# Mutating a minibinder against a four helix bundle protein

The target was a four helix bundle protein, modelled with this sequence: MFTYSFEKLEVWVESKNFSKSIYLVTSKFPDNEKYGLISQLRRASISICSNIAEGSARNSFKDKAHFTTMAFSSAVEVLNQLIICFEIEFISENEYFKLRGDLESITNKLNALRTYQVNKSTEASK

The starting minibinder had this sequence: PPLTKRERRLRALEEWLAKTQRNLESVRRRAQEPDADPEYTAALANNFEKSIRSIREFIEAARKEPN

All structures and binding effects described here are model predictions, and experiments might show something different.

## E39D/Y40F

In the binder's second helix, E39 hydrogen-bonded to target N119, while Y40 hydrogen-bonded to target E7 and lay against E7, A112 and L113. The mutant underperformed the starting design in silico. It could not be placed reliably on the target, so the effects of shortening the acid and removing the tyrosine hydroxyl could not be separated.

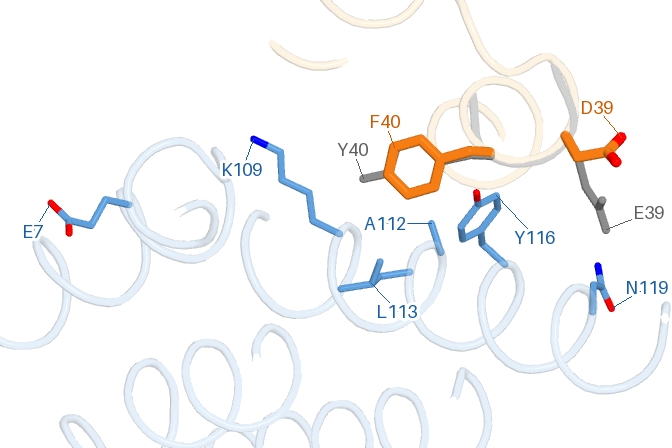
Binder mutations E39D/Y40F are shown near target E7, A112, L113 and N119, with old side chains gray, new ones orange and target residues blue. Here and below, any dashes link polar atoms that lie close in one sampled model; some don't hold up in repeat predictions, and the text doesn't count them.

## L13Y/S51Q

Binder L13, in the first helix, rested on target F97, and binder S51, in the second, hydrogen-bonded to target E104 and N108. This pair underperformed the start by a wide margin in silico, with no dependable binding geometry. Both replacements were larger and may have crowded the interface.

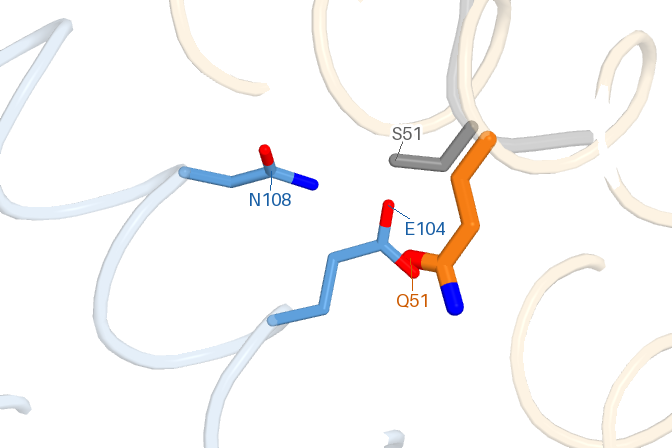
S51Q is overlaid on the earlier pose beside target E104 and N108.

## D35L/Y40F

D35, in the binder's loop, made a backbone hydrogen bond with target T3, and binder Y40 contacted target E7, A112 and L113. In silico, the mutant greatly underperformed the start, and its placement was uncertain. Y40F had now appeared in two setbacks, which cast suspicion on it without isolating its effect.

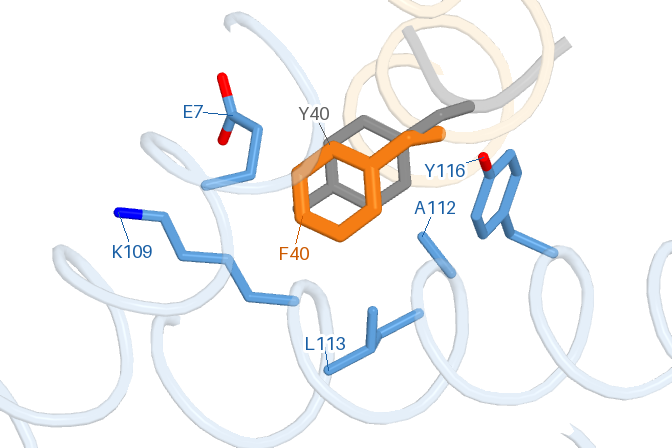
Y40F is overlaid on the earlier pose near target E7, A112 and L113.

## N23R/E25A

In the binder's first helix, N23 only grazed target S105, and E25 had no lasting contact with the target. The mutant far outperformed the start in silico and became the running best.

R23 formed a salt bridge with target D102, hydrogen-bonded to the G101 backbone and to S105, and lay against S105. Binder A25 made no consistent contact. Arginine's long reach and charged, hydrogen-donating tip offered the likeliest explanation, although alanine favors helices and may also have contributed.

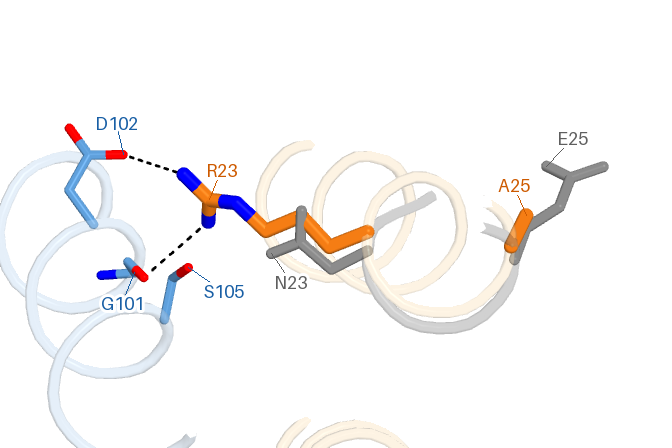
N23R/E25A is shown with target G101, D102 and S105.

## R9K/E39I

Binder R9, in the first helix, lay against target E93 and formed a salt bridge with it, while binder E39 now only brushed target N119. The mutant outperformed the running best in silico, and both mutations were carried forward.

K9 contacted target E93 and F97 without the salt bridge, and I39 settled against target N119. Binder A43 gained contacts with target A112 and T115, and binder R30 no longer sat near the like charge of target K109. A closer fit at the start of the second helix may have helped, but neither mutation was tested alone.

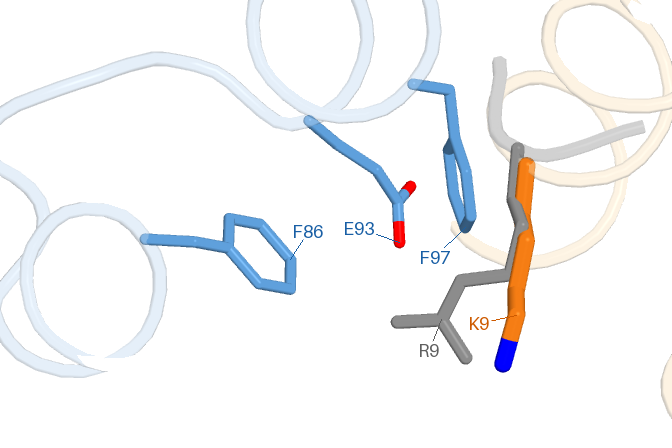
R9K is shown with target F86, E93 and F97.

## K9R/N47G

Binder K9 touched target E93 and F97. N47, in the binder's second helix, rested on target N108 and hydrogen-bonded to its backbone. The mutant underperformed the running best severely in silico and had no reliable pose. Since arginine had been accommodated at position 9 before, glycine was the stronger suspect: it removed a contacting side chain and tends to destabilize helices.

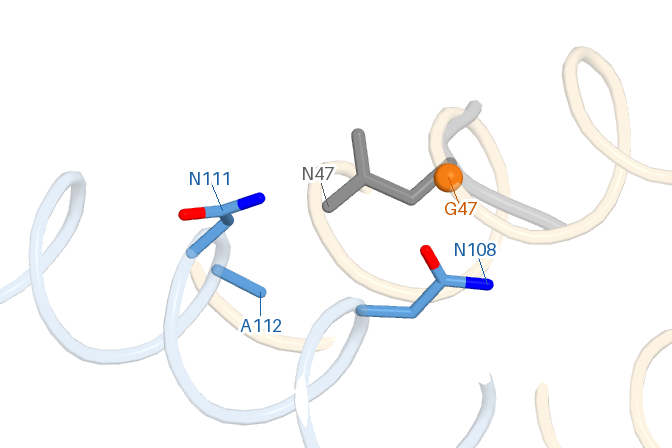
N47G is overlaid on the earlier pose near target N108, N111 and A112.

## R30E/S51V

R30, in the binder's first helix, formed a salt bridge with target E10, while binder S51 hydrogen-bonded to target E104 and N108. In silico, this combination heavily underperformed the running best, leaving its docking unresolved. Glutamate would be expected to repel E10, and valine lacks serine's hydroxyl, so either mutation could have disrupted a polar pairing.

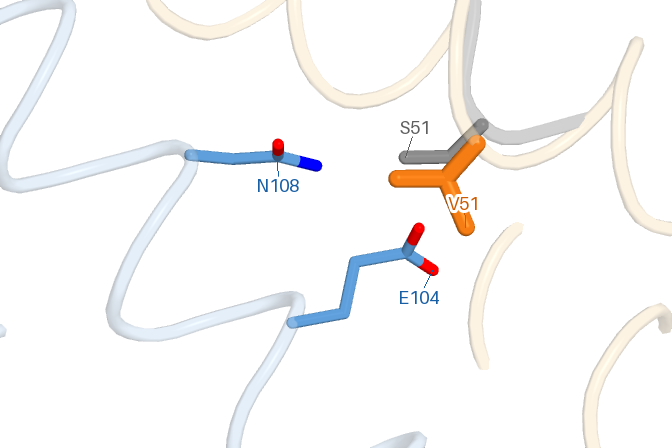
S51V is overlaid on the earlier pose beside target E104 and N108.

## Y40L/L44F

These binder residues sat a helical turn apart, Y40 against target A112 and L113, and L44 against target N108, K109 and A112. The mutant greatly underperformed the running best in silico, and no trustworthy complex emerged. Both replacements were hydrophobic, suggesting that the surface around A112 required a particular shape as well as nonpolar character.

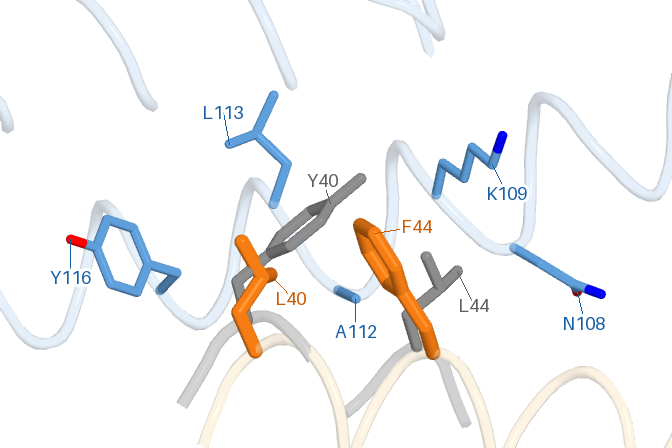
Y40L/L44F is shown with target N108, K109, A112 and L113.

## K9R/L13Q

Binder K9 and L13 both leaned on target F97, and K9 also touched target E93. This mutant outperformed the running best in silico and replaced it.

The restored R9 lay against target F86 and F97, and Q13 kept the F97 contact. Binder R8 gained a salt bridge to target E93, while binder R23 lost its hydrogen bond to target S105. Arginine's flat guanidinium group suits aromatic rings, so having R9 meet the phenylalanines while R8 met the acid may have been favorable. Because the reverse mutation had also been part of an improvement, arginine was not clearly superior to lysine on its own.

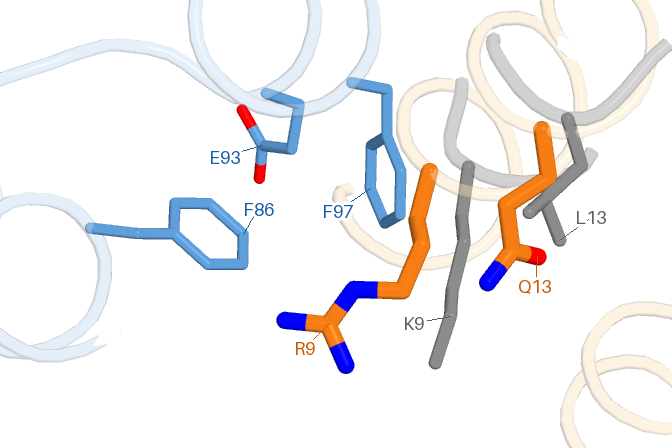
K9R/L13Q is shown with target F86, E93 and F97.

## K5R/R23L

Near the binder's N terminus, K5 made only glancing contact with target E93, whereas binder R23 engaged target G101, D102 and S105. The mutant underperformed the running best by a large margin in silico and could not be docked with confidence. K5R was conservative and peripheral, so the likelier cause was leucine's inability to supply the salt bridge and hydrogen bond of R23.

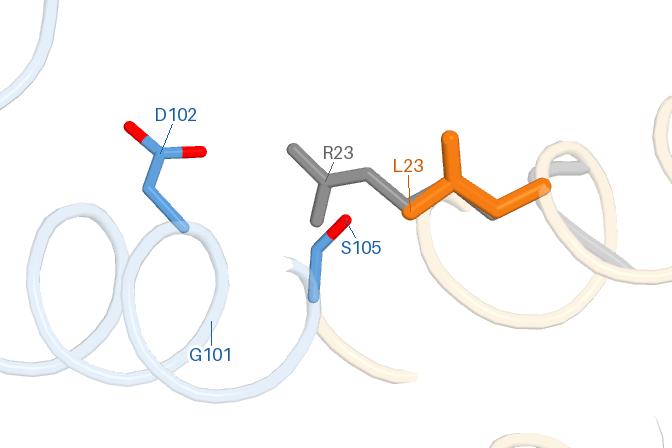
R23L is overlaid on the earlier pose near target G101, D102 and S105.

## A12M/A43I

A12, in the binder's first helix, touched target F97, and A43, in its second, touched target A112 and T115. Enlarging both gave a mutant that underperformed the running best in silico.

M12 reached target E93, N94 and F97, I43 kept the alanine's partners, and binder N47 gained a hydrogen bond to target N111. However, binder R8 lost its salt bridge to target E93, and binder I39 lost its packing against target N119. The added bulk may have displaced neighbors whose contacts were worth more than the new ones.

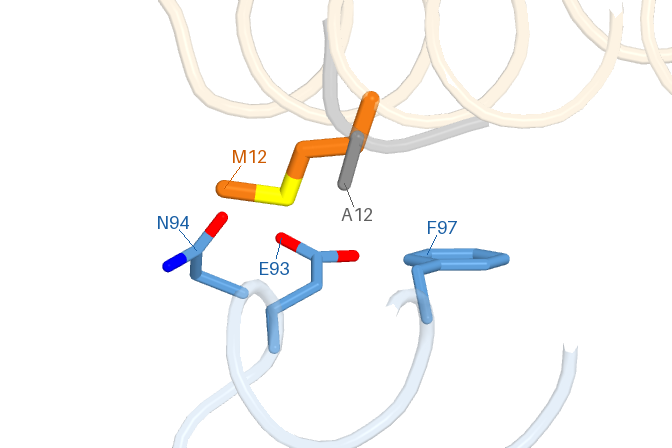
A12M is shown with target E93, N94 and F97.

## R23T/R30Y

Binder R23 paired with target D102 and also contacted G101 and S105. Binder R30 paired with target E10 but again lay near target K109. In silico, the mutant strongly underperformed the running best, with no well-defined binding mode. Losing both salt bridges probably outweighed any relief of repulsion from K109.

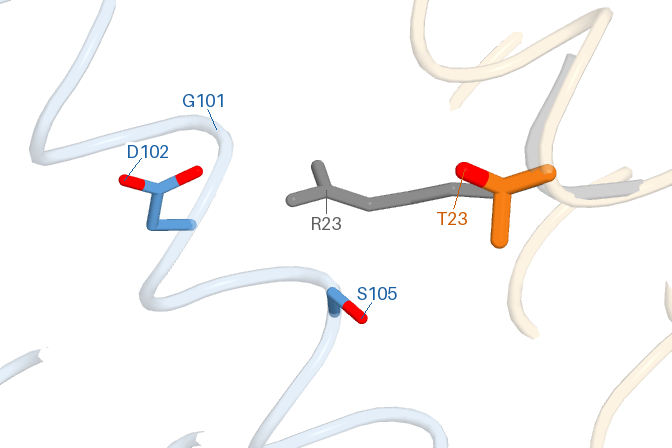
R23T is overlaid on the earlier pose near target G101, D102 and S105.

## Y40F/F48G

Along the binder's second helix, Y40 covered target A112 and L113, and F48 covered target S105 and N108. The mutant sharply underperformed the running best in silico, and its position on the target was uncertain. Glycine probably left a gap and loosened the helix, but Y40F could have shared the blame, since every mutant containing it had lost ground.

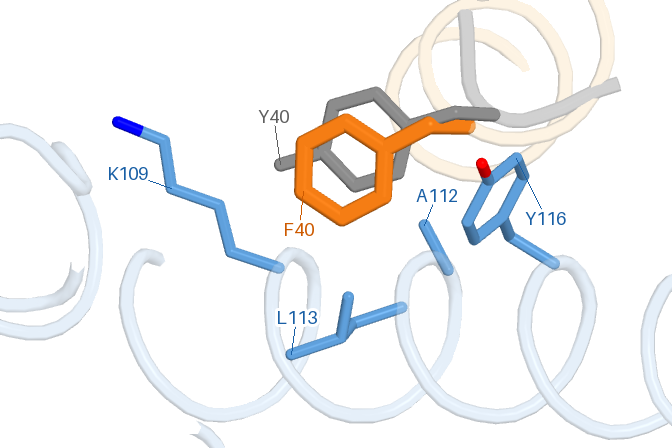
Y40F is overlaid on the earlier pose near target A112, L113 and Y116.

## I39L/L44D

Binder I39 lay against target T115 and N119, and binder L44 against target N108, K109 and A112. This pair greatly underperformed the running best in silico and yielded no credible pose. I39L was the milder change. Aspartate at 44 would have put a short, charged side chain into a packed site, probably at a cost in lost hydration that nearby K109 could not repay.

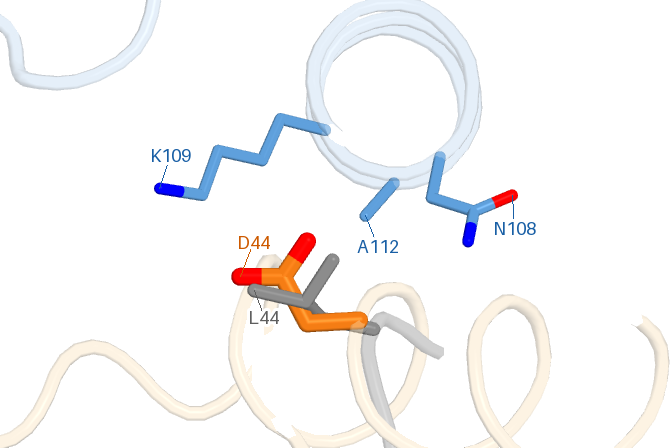
L44D is overlaid on the earlier pose near target N108, K109 and A112.

## W16L/I55K

W16, in the binder's first helix, spanned target F97, R100, G101 and E104 and hydrogen-bonded to E104. I55, in its second helix, scarcely reached that glutamate. The mutant underperformed the running best in silico.

L16 only skimmed target F97 and G101. K55 formed a salt bridge with target E104, while binder S51 lost its packing there. The new charge pair apparently could not compensate for the broad indole ring, which suited the space over the target's glycine.

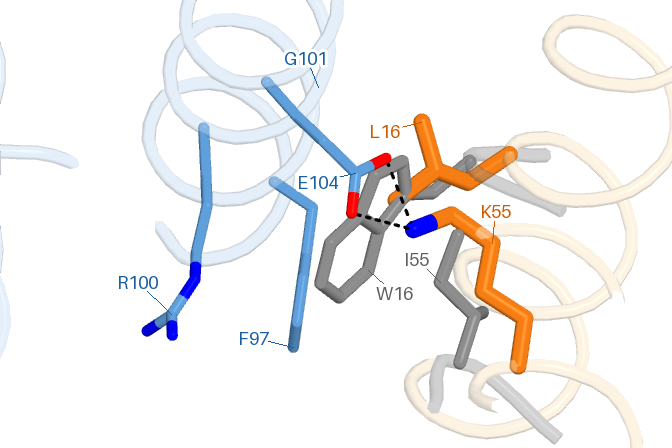
W16L/I55K is shown with target F97, R100, G101 and E104.

## R23N/I39E

These mutations restored two starting residues, replacing binder R23, which engaged target G101, D102 and S105, and binder I39, which touched target T115 and N119. In silico, the mutant underperformed the running best by a wide margin.

N23 and E39 made only faint contact with target S105 and N119, respectively. Binder R8 lost its salt bridge to target E93, and binder R9 came away from target F97. Gains elsewhere, including binder Y40 against target Y116, did not appear to compensate. The reversal supported the joint value of R23 and I39 without dividing the credit.

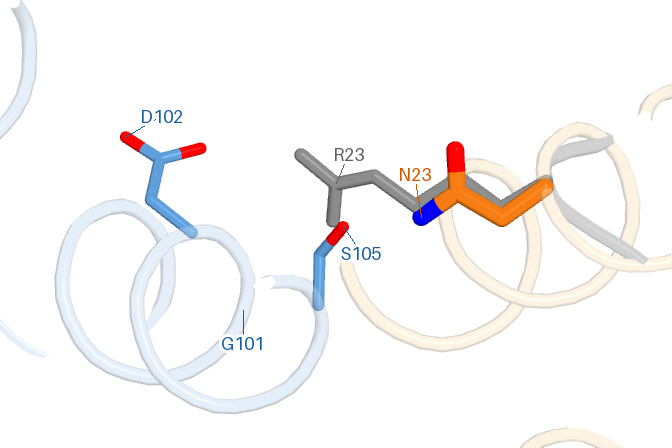
R23N is shown with target G101, D102 and S105.

## Q13I/W16Y

Binder Q13 and W16 shared target F97, with W16 extending across target R100, G101 and E104. The mutant heavily underperformed the running best in silico.

The binder shifted on the target, leaving I13 without a stable partner and Y16 just brushing target E77. Binder R8 and R9 lost their respective contacts with target E93 and F97. Together with the leucine mutant, this suggested that smaller side chains, even aromatic ones, replaced W16 poorly, although Q13I may have contributed.

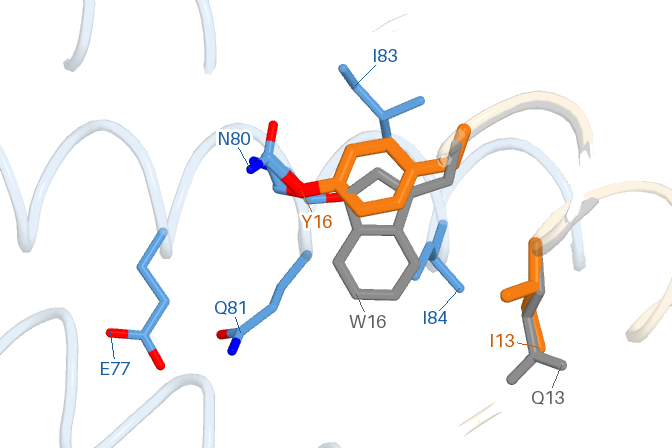
Q13I/W16Y is shown near target E77, N80, Q81, I83 and I84, with the old binder overlaid on the new pose.

## A12M/L44Q

Binder A12 touched target F97, and binder L44 nestled among target N108, K109 and A112. In silico, the mutant severely underperformed the running best and could not be positioned reliably. An earlier mutant carrying A12M had kept a defined pose, so polar glutamine at 44 was the likelier problem, consistent with the setbacks involving phenylalanine and aspartate there.

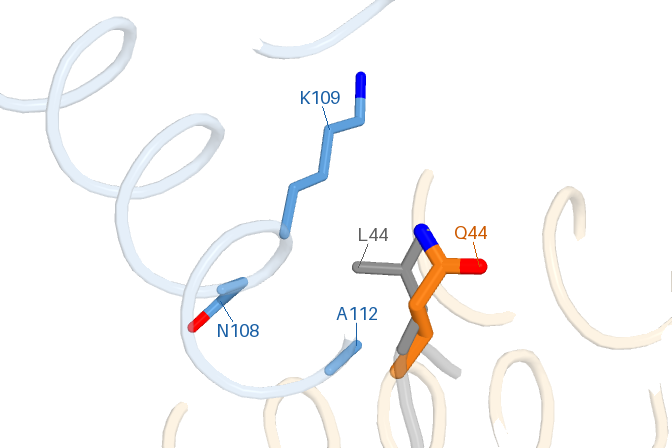
L44Q is shown with target N108, K109 and A112.

## L13Q/N23R/E25A/E39I

The best design overall carried these four mutations, with position 9 back at its original arginine. It far outperformed the start in silico, and its interface was predicted with confidence.

Its sequence was: PPLTKRERRLRAQEEWLAKTQRRLASVRRRAQEPDADPIYTAALANNFEKSIRSIREFIEAARKEPN

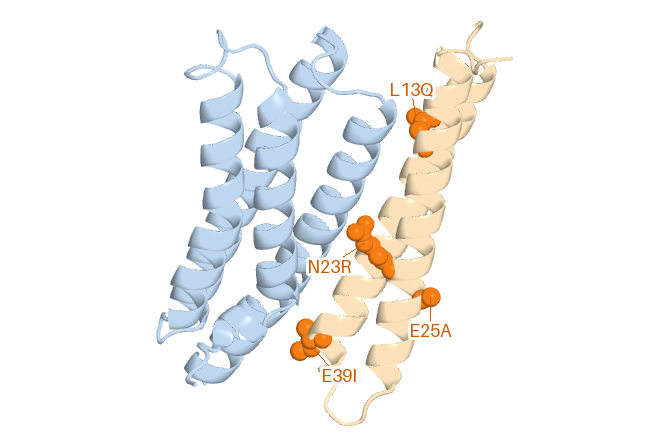
The final complex is shown with the target pale blue, the binder pale orange and the side chains changed by L13Q/N23R/E25A/E39I as orange spheres.

The predictions favored a binder with both helices laid along the target's helical surface from E93 to N119. On the binder's first helix, they favored tryptophan at 16, spread over target F97 to E104, and arginine at 23, reaching target G101, D102 and S105. Binder R8, K19 and R30 supplied positive partners for target E93, D102 and E10, respectively. Around target F97, binder position 9 accepted arginine or lysine, and position 13 leucine or glutamine.

On the second helix, the predictions favored closely fitted, largely nonpolar side chains: I39 against target T115 and N119, Y40 and L44 around target A112, and F48 over target S105 and N108. Compact polar residues, binder N47 and S51, provided hydrogen bonds in the region of target E104 and N108.

The predictions argued against shrinking binder W16, removing the positive charges at 23 and 30, enlarging the alanines at 12 and 43, replacing Y40 or S51, making position 44 polar or bulkier, and putting glycine into the second helix. Because every mutant carried two mutations, these preferences for individual positions remained inferences.